# Varying a minibinder against adenine phosphoribosyltransferase

The target is adenine phosphoribosyltransferase from *Oceanococcus atlanticus*.

Target sequence: MGGFDPSGGAGILADARMLNALGGHACALVTLNTSQGRASWRSASAQPVALLREQWQGLADSLPIHAIKIGAVANAEQIAWLTELITDLKVPVVLDPVLTSSSGGHLSAAQDLMALLDHCTVITPNRAEAETLLGPTNPHDAPCAVLITGSDAAQQTGQTTALHQLYAQGQLSRWESPVLPGRYRGSGCMLASAIAGFLGCGLTLEDAVGHGLAAVQPMLQHAWRFEDGVHLPRAPQ

Starting binder: MREDEVEINFAIREKETPSGRIEEYLHMMFWYRGRLPRALLDPDGRVHAHGLDLADEESRRLFERLKREAREFLREYRRRR

Modelled complex:
């Protein structure tokens, strides 16, 4: 589940690209129909919950669903429906906690997302998103496992490696990954989708994270590069 | 695709045990024959692979290469620490 990015760089197209590379079969529900280019944003339109519910039913009636990845969600009505949906499911749920509202709406959207966390297997915030979503809460005390990703922070400080930290079941695991120059569209989407795919295959959370990090790297290394430094990840040919 | 054309991607994990000891795991992914098989070097030095058919000779050669490169990567990682 996630937004549609017509550039193909992020959202459900990035999710599908990653899952296909892993030998998975991606199904997609579009929560947010966006107008944007490779390096520019214009607008977004939320999909009605009634349509999403109908689409889900058609998938669930005809396909085994082994895992769920939740990316961008448009509003409180979608969050309420997703909370209802995942409460009864017995599959892994990965949330990439993309916040989409203004500062006032941001606090309201973060509050609504908290209901999802009780039913998530893991959330994958960057440091800024973790601060917003958890506030003063220790990640060990969160309602679900927390993977704090380090790529954005490492780029901001000019580091050549990113540090990723998984807080799960009272344990802390750490990974390092290379930071490639430039900005890579949808790298967070691809990581969250890879983790969901591996969890759906029965891997432990720690193994899903480690292999997810390793799986994203070839997509970044083979990216379609542009002079302005905003790149589109691409599977190796 | 020949095994010598394969690019191996690494992610190293550090996990602290309750005794305070650090365990190192090396996760490996590589694009091979239109797919992304995986492998893991565990703290005991064993390499486990998934998505490789070891009845196939080329895939066996790739597995031997994975073992060599994983050990070299880990040695270099430890040197930098």

Every structure and binding effect described here is a computed prediction rather than a measurement.

## 1. H27R

With H27R, predicted affinity was far lower than for the starting design, the first baseline. His27, on the binder's second strand, had rested against Asp207, Gly210 and His211 of a target helix and hydrogen-bonded to His211. The variant could not be placed reliably on the target. Arginine might seem a natural partner for Asp207, but its long side chain probably fitted poorly so close to the helix.

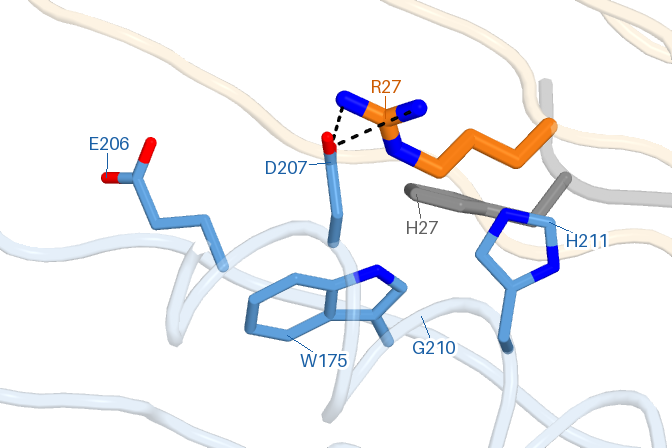
H27R near target Asp207, Gly210 and His211, with the old side chain in gray, the new one in orange and target residues in blue. These views use one predicted model apiece and draw its polar contacts as dashes; some don't hold up in repeat predictions, and the text doesn't count them.

## 2. A39Q

A39Q was predicted to be strongly deleterious. Ala39, on the binder's third strand, had only grazed target His211, and the glutamine variant yielded no trustworthy binding mode. A residue with little contact can still matter by being small, and there may have been no room for a longer, polar side chain.

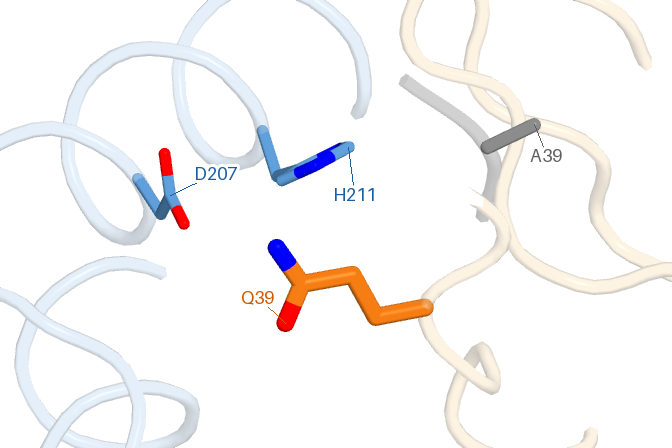
A39Q laid onto the earlier design's pose, beside target Asp207 and His211.

## 3. R13Q and H27W

Combining R13Q with H27W lowered predicted affinity sharply. Arg13, on the binder's first strand, had lain against target Ser173, Trp175 and Glu206 and formed a salt bridge with Asp207. The variant removed that charge while putting a bulky indole where His27 had met the helix. No dependable complex emerged, and this result alone could not separate the two substitutions.

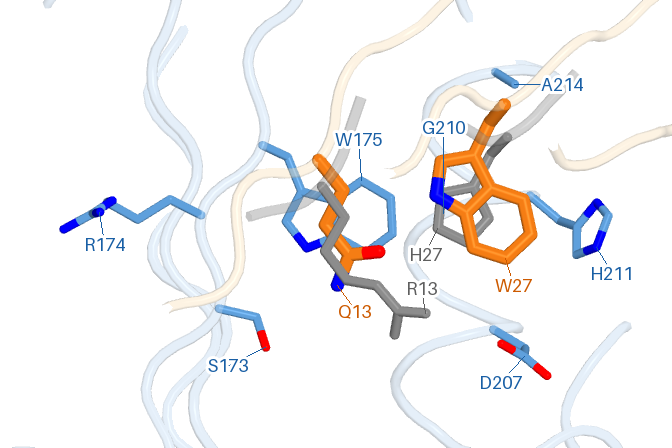
H27W and R13Q, with target residues including Ser173, Trp175, Asp207 and His211.

## 4. M29E

Predicted affinity fell steeply with M29E. On the binder's second strand, Met29 had covered a largely nonpolar patch formed by target Phe198, His211, Ala214 and Ala215. The glutamate variant had no convincing pose, plausibly because burying a carboxylate there would strip away its water and offer little in return.

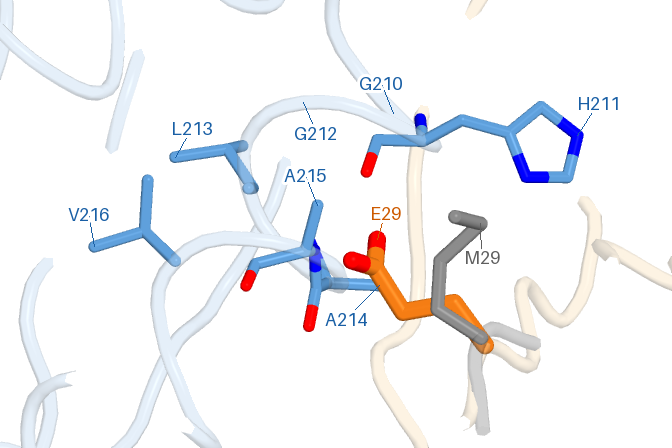
M29E laid onto the earlier design's pose, near target His211, Ala214 and Ala215.

## 5. N9T and R13T

The pair N9T and R13T was predicted to be deleterious. Asn9, on the binder's first strand, had touched target Gln217 and Pro218 and hydrogen-bonded to Gln221. Thr9 kept the packing and added Ala214, but lost the hydrogen bond. Thr13 touched and hydrogen-bonded to Trp175, giving up arginine's other partners.

Elsewhere, binder Glu7 gained a hydrogen bond to target His222, and His27 switched its own from His211 to Asp207. The threonines may have been too short to reach useful partners, though neither could be singled out.

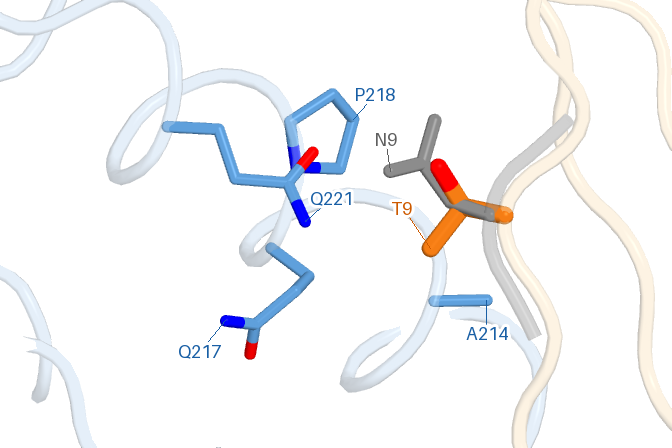
N9T beside target Ala214, Gln217, Pro218 and Gln221.

## 6. F10M

F10M gave lower predicted affinity. Binder Phe10, on the first strand, had made only glancing contact with target Ala214, yet the methionine variant could not be docked with confidence. So faint a contact does not explain the loss, although the aromatic ring may have supported the binder's own fold.

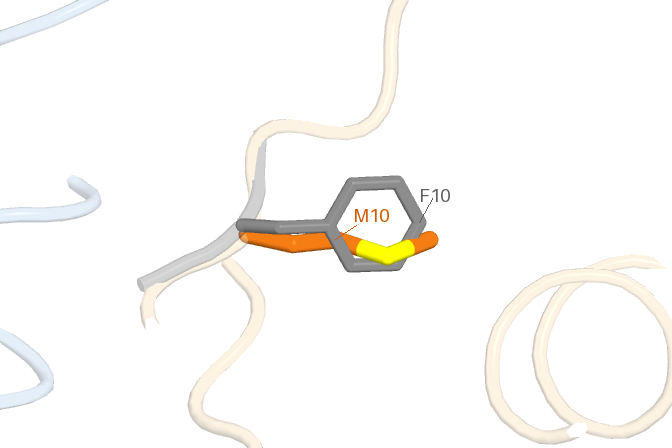
Close-up of F10M, with no target residue near enough to be drawn.

## 7. I12M

I12M was predicted to be neutral, and the baseline stayed as it was. On the binder's first strand, isoleucine and methionine alike only brushed Arg174, Trp175 and Glu176 of a target strand. Exchanging a branched hydrophobic side chain for a flexible one apparently mattered little at such a loose contact.

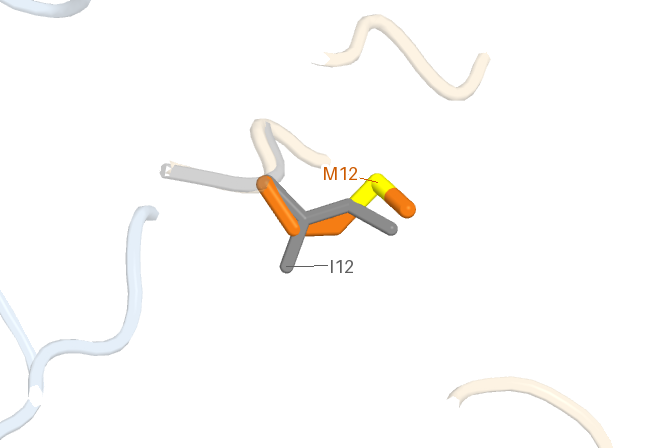
Close-up of I12M, with no target residue within drawing range.

## 8. N9M

For N9M, predicted affinity was lower. Binder Met9 lay against target Gln217, Pro218 and Gln221 but lacked asparagine's hydrogen bond to Gln221. Binder Leu36 also traded packing on Ala21 for packing on Ala215. Both replacements of Asn9 had lost the same hydrogen bond, suggesting that its amide offered something that nonpolar contact could not replace.

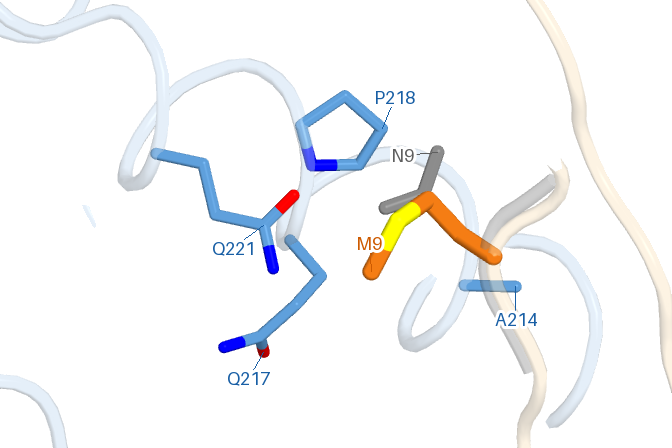
N9M next to target Gln217, Pro218 and Gln221.

## 9. H27N

H27N was predicted to be deleterious. Binder Asn27 preserved the hydrogen bond to target His211 and the packing on Gly210 and His211, but no longer touched Asp207. Binder Ala11 lost contact with Ala214, and Arg13 lost its salt bridge. Hydrogen bonding alone was evidently insufficient, and histidine's flat ring may have helped seat the neighboring strand as well.

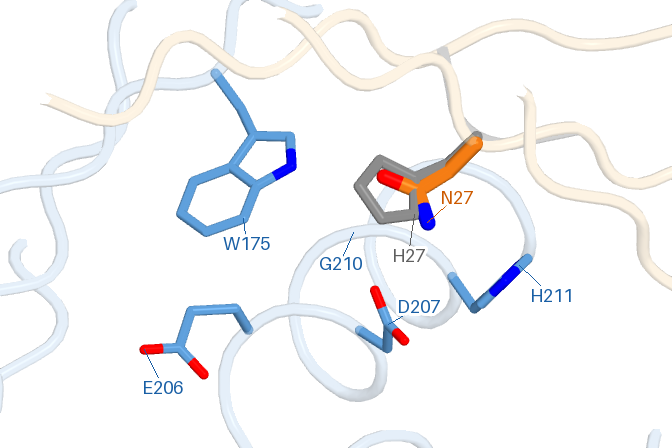
H27N with target Trp175, Glu206, Asp207, Gly210 and His211.

## 10. R13Q

With R13Q alone, predicted affinity was far higher, and this variant became the baseline. Binder Gln13 gave up the salt bridge to target Asp207 but hydrogen-bonded to Ser173 and Glu206 while still packing on Ser173 and Trp175. Binder Lys15 gained a salt bridge with Glu206, and His27 moved its hydrogen bond from His211 to Asp207, no longer packing on the latter.

The shorter amide seems to have linked the target's strand and helix while letting neighbors take over the acidic residues. The result also pointed to H27W as the likely liability in variant 3.

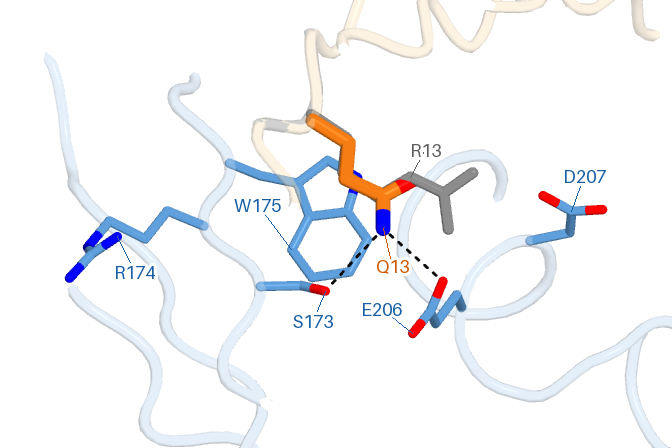
R13Q among target Ser173, Arg174, Trp175, Glu206 and Asp207.

## 11. Q13W and H27L

Together, Q13W and H27L were predicted to be strongly deleterious. In the baseline, binder Gln13 and His27 had supplied hydrogen bonds to target Ser173, Glu206 and Asp207, and both had touched Trp175. The variant produced no credible complex. Two hydrophobic side chains probably served this polar cluster poorly, although their separate effects remained unknown.

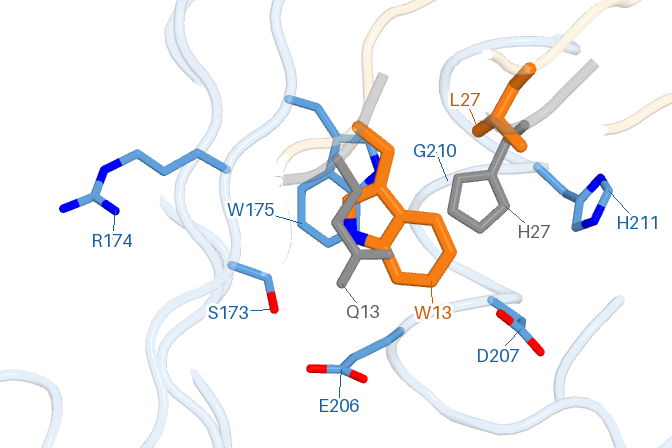
Q13W and H27L, with target residues including Ser173, Trp175, Glu206 and Asp207.

## 12. R38F

R38F left predicted affinity far lower. Arg38, on the binder's third strand, had rested on target Leu203 and His211. Phe38 kept both contacts and added Phe198, while binder His27 lost its hydrogen bond to Asp207. Extra hydrophobic contact was therefore no guarantee of improvement, and the rigid ring may have disturbed the neighboring polar network.

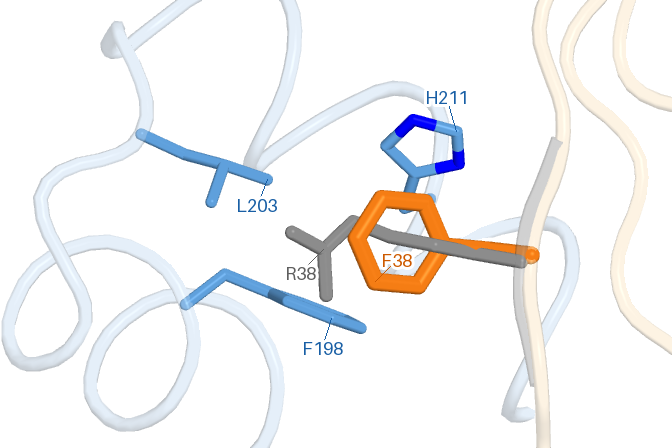
R38F against target Phe198, Leu203 and His211.

## 13. L40V

Predicted affinity was lower with L40V. Leu40, on the binder's third strand, had skimmed target Asp207 and His211, whereas Val40 packed more definitely on His211. That change does not account for the decline. Valine's smaller, beta-branched shape may have altered packing within the binder.

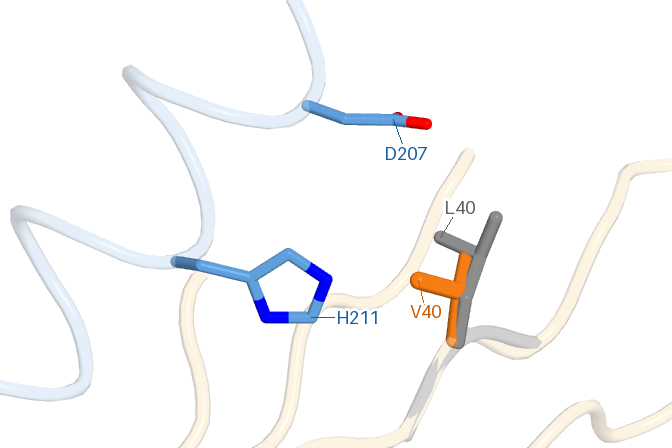
L40V near target Asp207 and His211.

## 14. R38K

R38K was predicted to be strongly deleterious, despite conserving the charge. Binder Lys38 touched target Leu203 and His211 just as arginine had, and the only contact lost was the packing of binder Leu36 on target Ala21. Since neither a ring nor another cation had served here, the site may favor arginine's particular combination of reach and a flat guanidinium group.

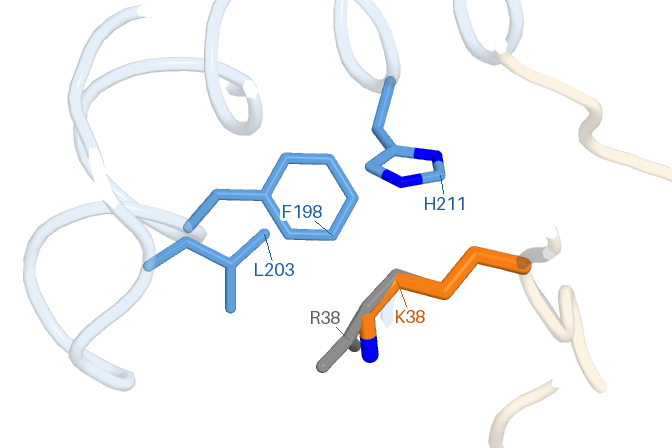
R38K with target Phe198, Leu203 and His211.

## 15. E3A

E3A raised predicted affinity and was carried into the baseline alongside R13Q. Position 3 lay in a loop near the binder's N-terminus, and neither glutamate nor alanine made lasting contact with the target. The contacts thus offer no explanation, though removing a negative charge could have had an indirect effect.

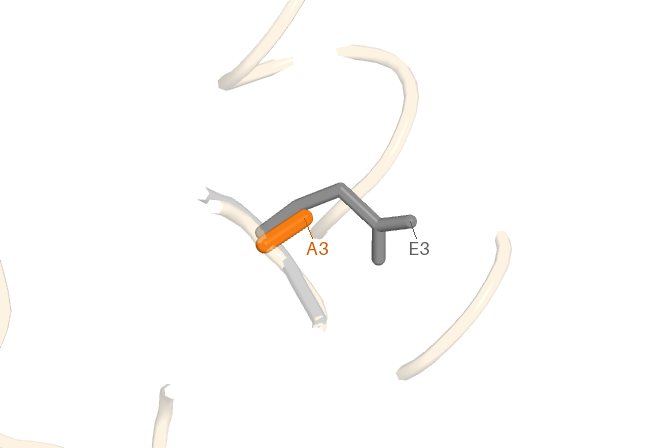
Close-up of E3A, with no target residue close enough to appear.

## 16. L74I

On its own, L74I was predicted to be neutral and was not adopted. This position in the binder's helix had no persistent target contact with either side chain. Binder Ile12 gained packing on target Glu176, but the exchange between hydrophobic isomers brought no clear advantage.

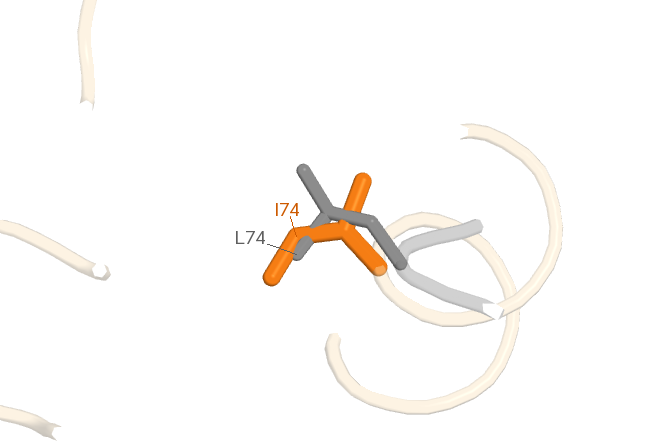
Close-up of L74I, with no target residue near enough to show.

## 17. P37N and L74I

Pairing P37N with L74I gave higher predicted affinity, and both joined the baseline. Neither binder position contacted the target steadily, before or after. However, on the third strand just ahead of position 37, Arg35 gained a hydrogen bond to the backbone of target Leu22, and Leu36 added packing on Ala215 and Pro218.

Replacing proline frees the backbone and restores an amide hydrogen, which may have let this strand settle against the target. Because L74I alone had been neutral, P37N was the likelier contributor, although it was never tested separately.

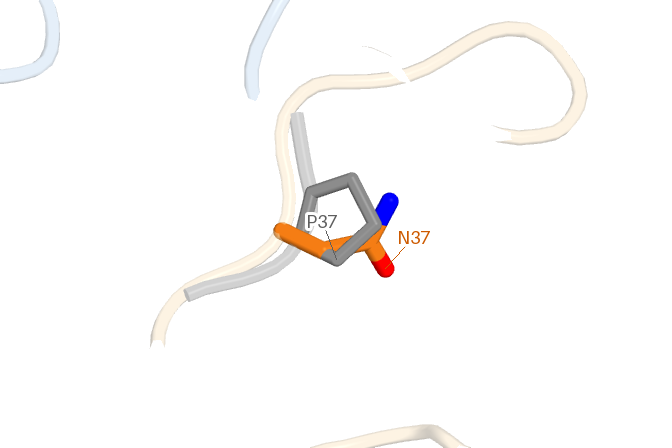
Close-up of P37N, with no target residue in drawing range.

## The final design and what the target wants

The best design combined E3A, R13Q, P37N and L74I. Its predicted affinity was far higher than the starting binder's, and its interface was modelled with confidence.

Final sequence: MRADEVEINFAIQEKETPSGRIEEYLHMMFWYRGRLNRALLDPDGRVHAHGLDLADEESRRLFERLKREAREFIREYRRRR

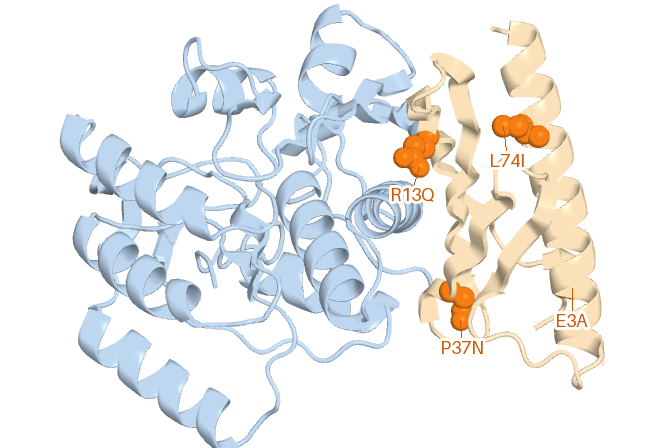
The final complex, with the target in pale blue, the binder in pale orange and side chains that differ from the start as orange spheres.

The predictions favor a binder that lays its sheet across the target helix containing His211, anchored by backbone hydrogen bonds. In the final model, these joined binder Ile12 and Glu14 to target Glu176 and Arg174, Leu36 to Ala21, and Ala39 to His211.

The nonpolar surface appears to want hydrophobic partners, chiefly binder Met29 over target Phe198, His211, Ala214 and Ala215. Binder Ala11 on Ala214, Trp31 on Ala21, Ala235 and Pro236, and Leu36 on Ala21, Leu22, Ala215 and Pro218 extended that cover, though these three were never varied.

At the polar sites, the predictions favor moderately sized hydrogen-bonding side chains: binder Gln13 for target Ser173 and Glu206, His27 for Trp175 and Asp207, and Asn9 for Gln221, supported by the salt bridge from Lys15 to Glu206. They also favor keeping Arg38 against Phe198, Leu203 and His211, a small residue at 39, and Phe10 and Leu40 despite their light contact.

The changes to avoid, by these predictions, are a negative charge at binder position 29, a larger or smaller replacement for His27, hydrophobic residues at both 13 and 27, and the loss of Arg38, even to lysine.